Student: The target is CheY, a chemotaxis protein from Listeria monocytogenes: MLKLLIVDDAMFMRTMIKNIVKDSDFEVVAEAENGLEAVKKYDEVKPDIVTLDITMPEMDGLEALAQIMAKDPSAKVIMCSAMGQQGMVVDAIKKGAKDFIVKPFQADRVLEALEKAAK

The starting design is a 91-residue minibinder: MKFKIKVKIMKDGNVLKVEQKENSIKFEIGNIKKGNYIKLYLNDKTDEVKQLVKGKWVDFIDEDLTEEEKEQMKEEMKEHIEEIAKAYLAQ

This is the structural model for those sequences.
């Protein structure tokens, strides 16, 4: 129903989110492994919502967030962070992210964040 | 490489639990009073990479993965477990 783009350089983490959203209102329509790919796939797929990891090779998540928001100010992006990256989370919210989720992912928290951001 | 069996139970009921056997790791974090809601299981011999999601164990490895991708998935879960444990113990 709602189109989800998952961005994380780890296949394990992308699969974890896919398993969490299975049978929900969110359909994973694309995946990206870095920020540059995320920006390209955002344009190609036009997802309703993006989960975007902060730490990635090539282009990190904060830069990808900035580029996505510059192209589409209505973009709905949830940042994914590791424990202890709270300063980067504040910066992400200032750049336009709707929310953040902290690894390790709790299914209820991920779904709640997605549902809230999609409204 | 070798993840020793570790259980750390904090006074507020928070728990970090790791059960490592020759070919498997079961990893759990949560709170005894509130219940656990992050449980991971890895078995190198059977190629199981699982997470408990909404009361069901879901395998991350399916029939479409190459052997290289299966090994990547197992390695990434091991790394994830170590990162969580490190962050939990550093509190």
């Amino acid at each position: 129903m709602l189109k989800l783009l998952i961005v994380d350089d780890a296949m394990f983490m992308r699969t974890m989110i896919k398993n969490i959203v299975k049978d929900s209102d969110f359909e994973v329509v694309a995946e990206a492994e870095n920020g540059l790919e995320a920006v390209k796939k955002y344009d190609e797929v036009k997802p309703d919502i993006v989960t975007l990891d902060i730490t990635m090779p090539e282009m990190d998540g904060l830069e990808a967030l900035a580029q996505i928001m510059a192209k589409d100010p209505s973009a709905k992006v949830i940042m994914c962070s590791a424990m202890g990256q709270q300063g980067m989370v504040v910066d992400a919210i200032k750049k336009g992210a709707k929310d953040f989720i902290v690894k390790p992912f709790q299914a209820d928290r991920v779904l709640e964040a997605l549902e809230k951001a999609a409204k | 490489m070798k993840f020793k069996i570790k259980v750390k139970i904090m006074k507020d009921g928070n728990v970090l639990k790791v059960e490592q056997k020759e070919n498997s790791i079961k990893f759990e974090i949560g709170n005894i009073k509130k219940g656990n809601y992050i449980k991971l299981y890895l078995n190198d011999k059977t190629d199981e990479v699982k997470q408990l999601v909404k009361g069901k164990w879901v395998d991350f490895i399916d029939e479409d993965l190459t052997e290289e991708e299966k090994e990547q998935m197992k390695e990434e879960m091991k790394e994830h477990i170590e990162e969580i444990a490190k962050a939990y113990l550093a509190q």

How does it sit on CheY?

Tutor: The binder's helix lies against target Met11, Phe12, Met83 and Pro104. Its strands and loops also reach target Thr15, Met16, Asn19 and Gln106. All structures and outcomes here come from computational prediction, with no laboratory measurement behind them.

Student: With that as the template, what do methionine in place of Leu40 and phenylalanine in place of Ile84 do?

Tutor: Predicted affinity decreases. Strand position 40 goes from grazing target Met16 to resting on Phe12. On the helix, the new ring keeps target Pro104 and adds Met13 and Lys103, but binder His80 loses Pro104. Crowding is possible, though neither mutation is tested alone.

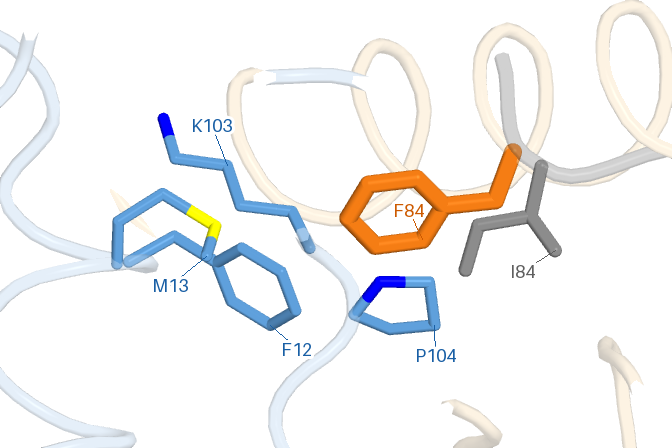
Phenylalanine (orange) in place of Ile84 (gray), with target Phe12, Met13, Lys103 and Pro104 in blue. Each close-up shows one of several predicted models, with close polar atoms joined by dashes; the text goes by what most predictions agree on, which may be fewer bonds.

Student: What about tryptophan in place of Glu69 and leucine in place of Glu76?

Tutor: That variant is predicted to bind far more weakly. In the template, both helix glutamates touch target Met11, and Glu76 hydrogen-bonds to the backbone of target Met11 and Phe12. Leucine cannot make those bonds, but the new pose is too uncertain to read.

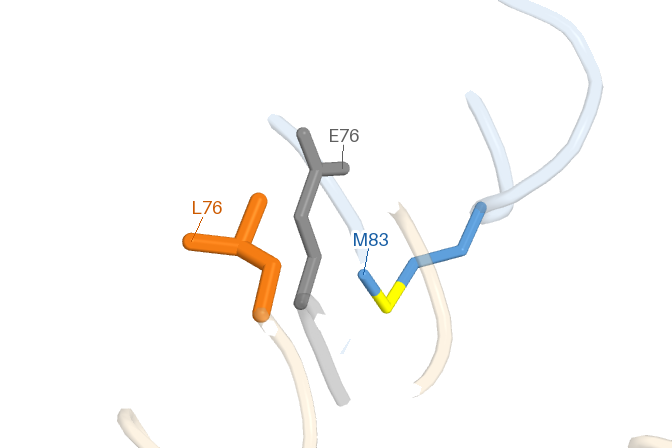
Leucine in place of Glu76, with the old binder overlaid on the new pose and target Met83 drawn.

Student: And leucine in place of Tyr37, with valine in place of Glu76?

Tutor: Predicted affinity is again far lower, with no reliable pose. Loop residue Tyr37 normally touches target Gln106 and may contribute. Still, both trials remove Glu76, which suggests that its hydrogen bonds anchor the binder.

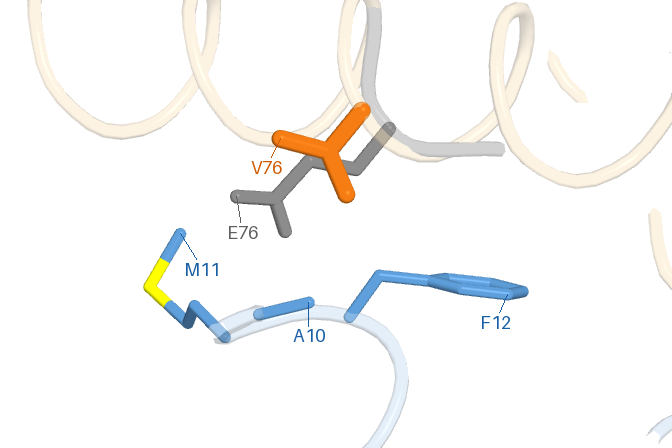
Valine in place of Glu76, with target Ala10, Met11 and Phe12.

Student: How do isoleucine in place of Val7 and tyrosine in place of Leu52 fare?

Tutor: Predicted affinity is about the same, so the template stays. Neither loop position 7 nor strand position 52 steadily touches CheY, before or after.

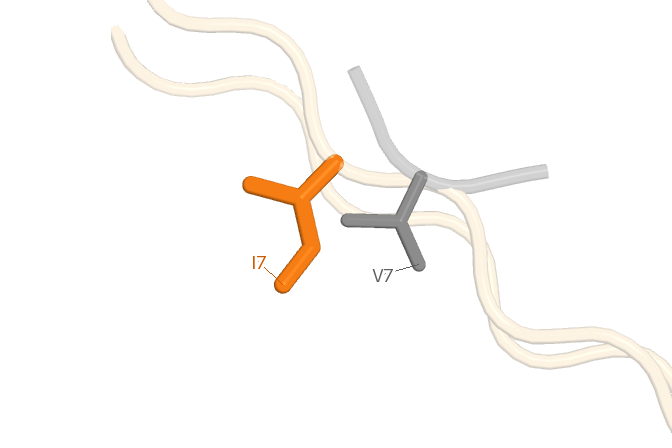
Isoleucine in place of Val7, with no target residue near enough to draw.

Student: What about methionine in place of Val53 and leucine in place of Gln72?

Tutor: The pair underperforms in silico. Strand position 53 still only brushes CheY, and helix position 72 keeps target Met11. Elsewhere, binder Gln51, Val58 and Glu69 lose their packing against target Met16, Asn19 and Met11 respectively, which may explain the drop.

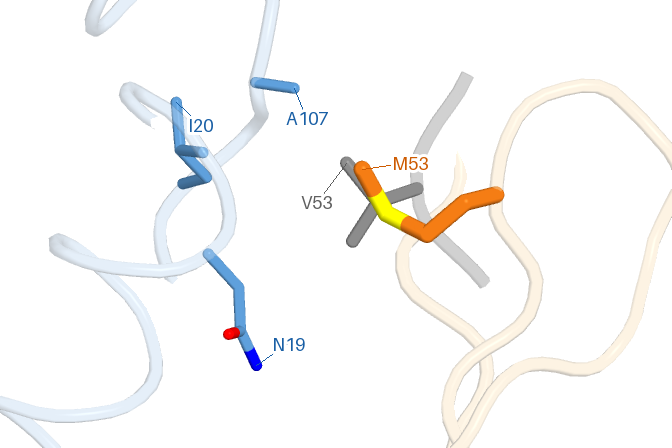
Methionine in place of Val53, with target Asn19, Ile20 and Ala107.

Student: And tryptophan in place of Phe60?

Tutor: It is predicted to impair binding severely. This loop phenylalanine lies against target Phe12, Thr15 and Met16. Tryptophan gives no trustworthy pose, perhaps because its double ring is too bulky there.

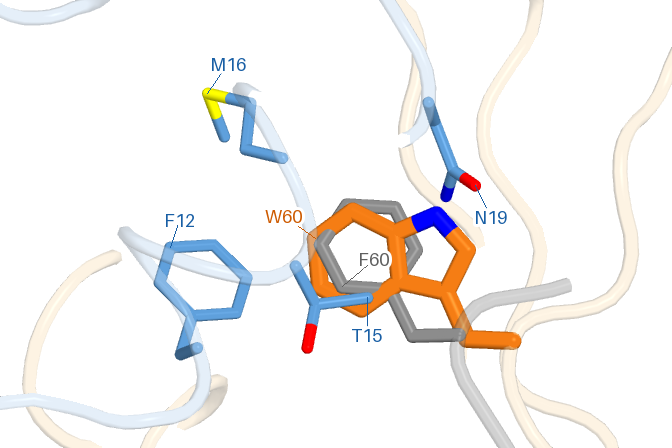
Tryptophan in place of Phe60, with target Phe12, Thr15, Met16 and Asn19.

Student: What about valine in place of Ile38 and leucine in place of Phe60?

Tutor: Predicted affinity increases greatly, and this becomes the template. Leu60 keeps the ring's partners, while strand residue Val38 keeps target Pro104 and Gln106 but loses Phe105. Binder Leu40 now meets target Phe12, and binder Asn36 and Gln51 gain backbone hydrogen bonds with target Gln106 and Met16 respectively. Smaller side chains may let the binder settle closer, though the credit cannot be divided.

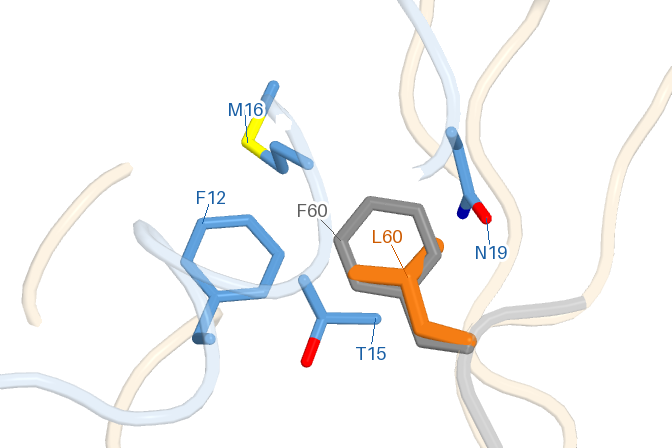
Leucine in place of Phe60, with target Phe12, Thr15, Met16 and Asn19.

Student: And methionine in place of both Tyr37 and Leu60?

Tutor: That variant is predicted to bind slightly more tightly, and both mutations carry forward. Position 37 has no steady contact in either design. Met60 keeps target Phe12, Thr15 and Met16, while binder Val49 loses Phe12. The contacts do not explain the small gain.

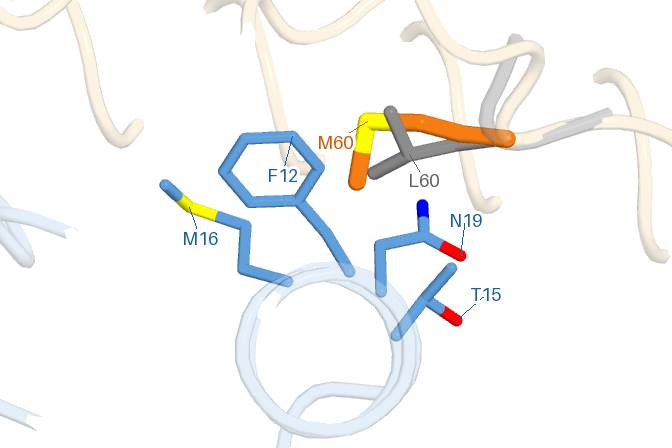
Methionine in place of Leu60, with target Phe12, Thr15, Met16 and Asn19.

Student: What does isoleucine in place of Ala87 do?

Tutor: Predicted affinity barely moves, so alanine stays. On the helix, alanine rests against target Met83. Isoleucine only grazes it, while binder Tyr88 picks up that contact and perhaps compensates.

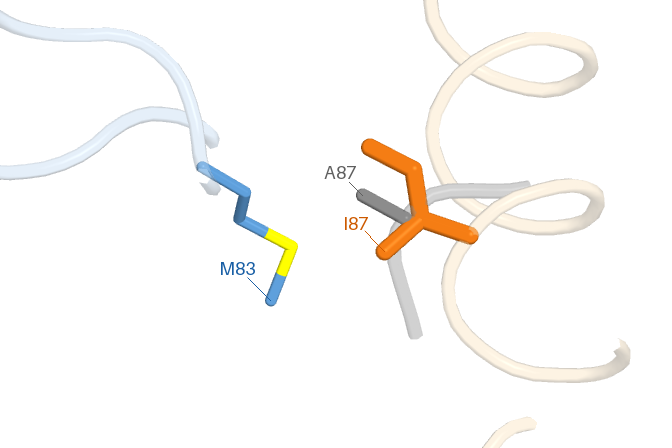
Isoleucine in place of Ala87, with target Met83.

Student: And phenylalanine in place of His80?

Tutor: It performs about equally in silico and is not kept. Both rings reach from the helix to target Phe12, Met13 and Pro104, with phenylalanine adding Lys103. Histidine's polarity seems dispensable.

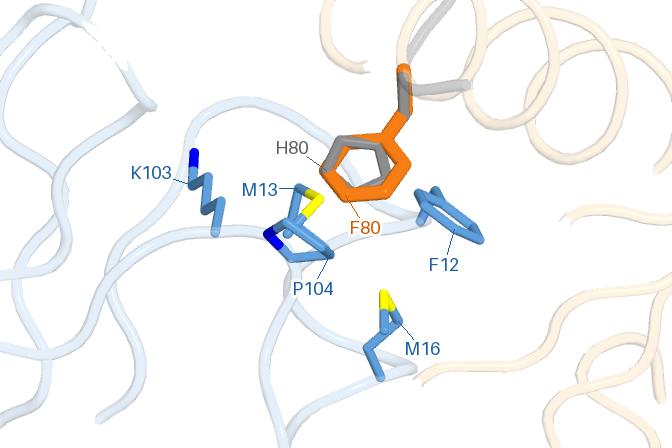
Phenylalanine in place of His80, with target Phe12, Met13, Met16, Lys103 and Pro104.

Student: How about glutamine in place of Val58 and leucine in place of Met77?

Tutor: Predicted binding is essentially unchanged, and the template stands. Strand position 58 still touches target Asn19, and helix position 77 still offers target Phe12 a hydrophobic partner.

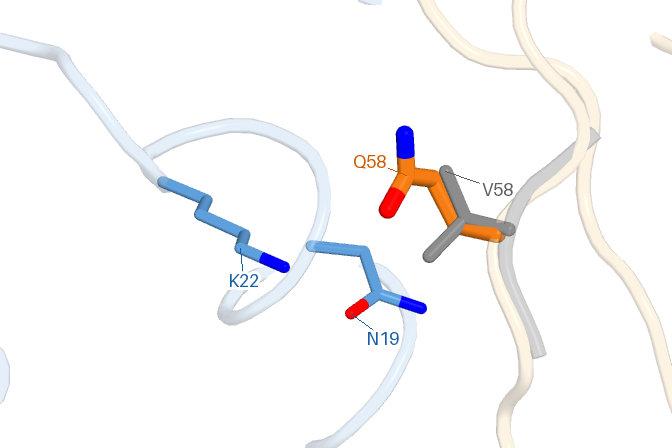
Glutamine in place of Val58, with target Asn19 and Lys22.

Student: And lysine in place of Asn36?

Tutor: Predicted affinity holds level, so asparagine remains. This loop position loses its packing against target Gln106 but keeps the backbone hydrogen bond, which plausibly needs no particular side chain.

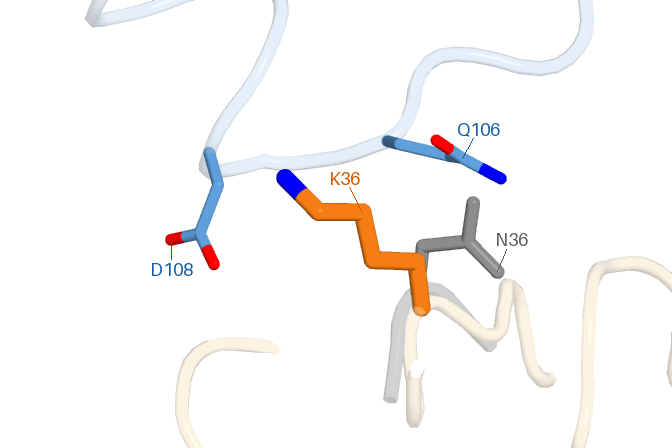
Lysine in place of Asn36, with target Gln106 and Asp108.

Student: What about isoleucine in place of Val58 and phenylalanine in place of Met60?

Tutor: Predicted affinity is lower. Both positions keep their partners, but hydrogen bonds vanish between binder Asn36 and target Gln106, and between binder Gln51 and target Met16 and Asn19. A ring at 60 may prop the surfaces apart, although Ile58 could contribute.

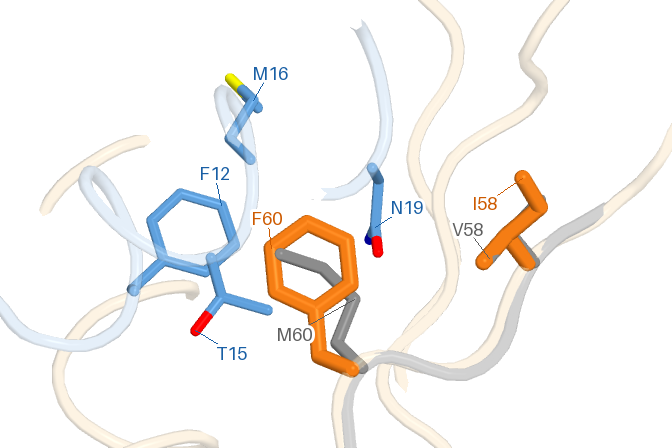
Phenylalanine in place of Met60 and isoleucine in place of Val58, with target Phe12, Thr15, Met16 and Asn19.

Student: How do tyrosine in place of His80 and threonine in place of Ile84 fare?

Tutor: They roughly match the template in silico, and neither is kept. The ring at 80 still meets target Phe12, Met13 and Pro104. Threonine, branched like isoleucine, still touches Pro104.

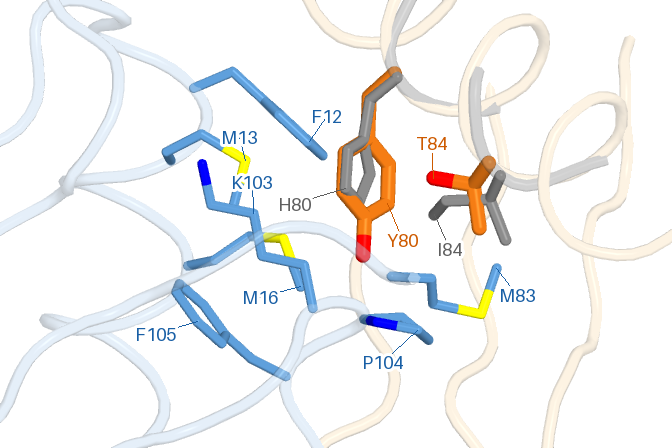
Tyrosine in place of His80 and threonine in place of Ile84, with target residues including Phe12, Met13 and Pro104.

Student: And valine in place of Ile84?

Tutor: It is predicted to improve binding and joins the template. Both side chains touch target Pro104, so the contacts do not show why. Valine may fit more comfortably by being smaller than isoleucine yet, unlike threonine, wholly nonpolar.

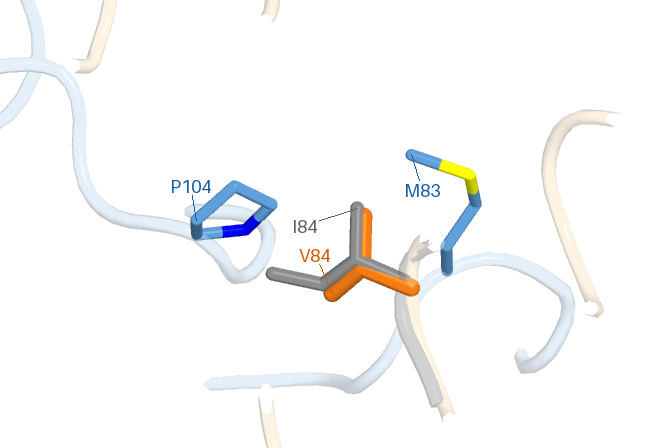
Valine in place of Ile84, with target Met83 and Pro104.

Student: What about threonine in place of Met73 and phenylalanine in place of Val84?

Tutor: This trial slightly underperforms in silico. Helix residue Met73 covers target Met11, Phe12 and Thr15, whereas threonine only skims the first two. Phe84 adds target Met13 and Lys103, but binder His80 loses target Lys103 and Pro104. Either mutation could be responsible.

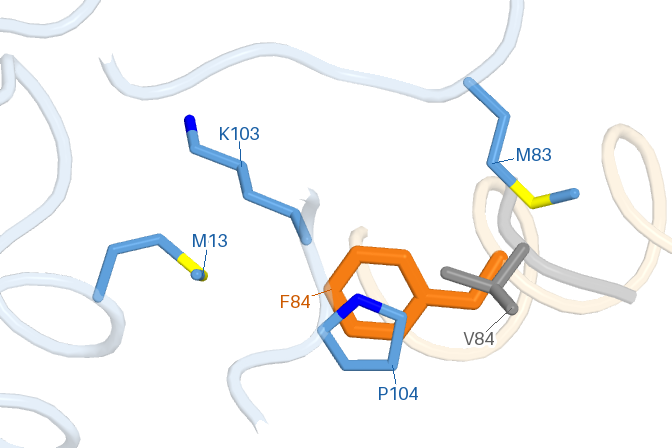
Phenylalanine in place of Val84, with target Met13, Met83, Lys103 and Pro104.

Student: And lysine in place of Asn36, with serine in place of Asp59?

Tutor: Predicted affinity is much the same, so neither carries forward. Lys36 preserves the contacts with target Gln106. Strand position 59 goes from brushing target Asn19 to a backbone hydrogen bond with it, without evident benefit.

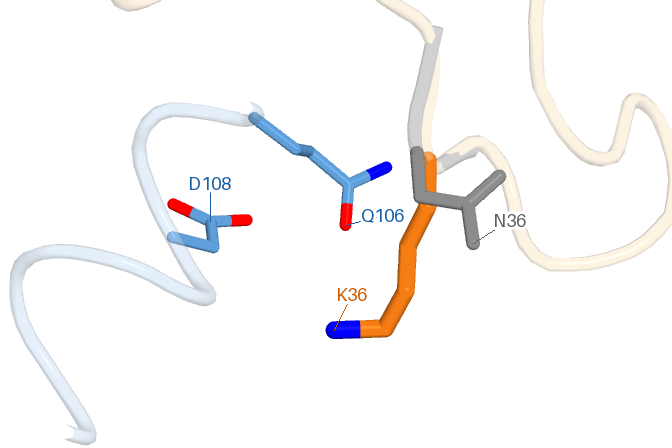
Lysine in place of Asn36, with target Gln106 and Asp108.

Student: Which design ranks highest overall?

Tutor: The one carrying Met37, Val38, Met60 and Val84, which is predicted to bind far more tightly than the start: MKFKIKVKIMKDGNVLKVEQKENSIKFEIGNIKKGNMVKLYLNDKTDEVKQLVKGKWVDMIDEDLTEEEKEQMKEEMKEHIEEVAKAYLAQ

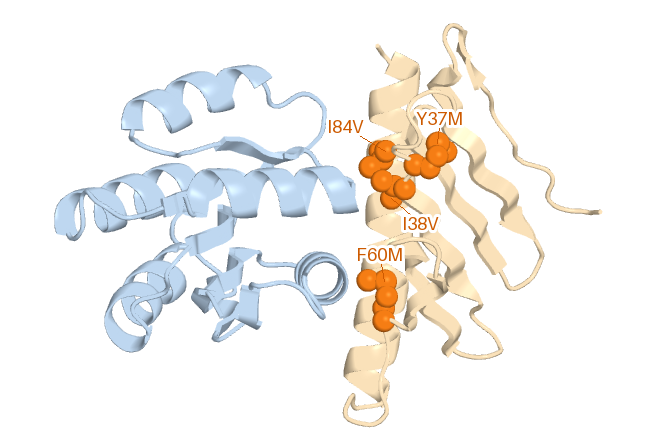
The final complex, with CheY pale blue, the binder pale orange and side chains that differ from the start as orange spheres.

Student: What does this target want from a binder?

Tutor: The predictions favor compact hydrophobic packing held by hydrogen bonds. Binder Glu76 appears to anchor the backbone of target Met11 and Phe12, with nonpolar side chains at binder 40, 73 and 77 around that phenylalanine. Binder Gln51 and position 36 add hydrogen bonds.

They also favor methionine or leucine at binder 60, against target Phe12, Thr15 and Met16. Beside target Pro104, they favor valine at binder 84 and possibly 38, and tolerate several rings at 80. They argue against replacing Glu76 and against aromatic bulk at 60 and probably 84, even where it adds contacts.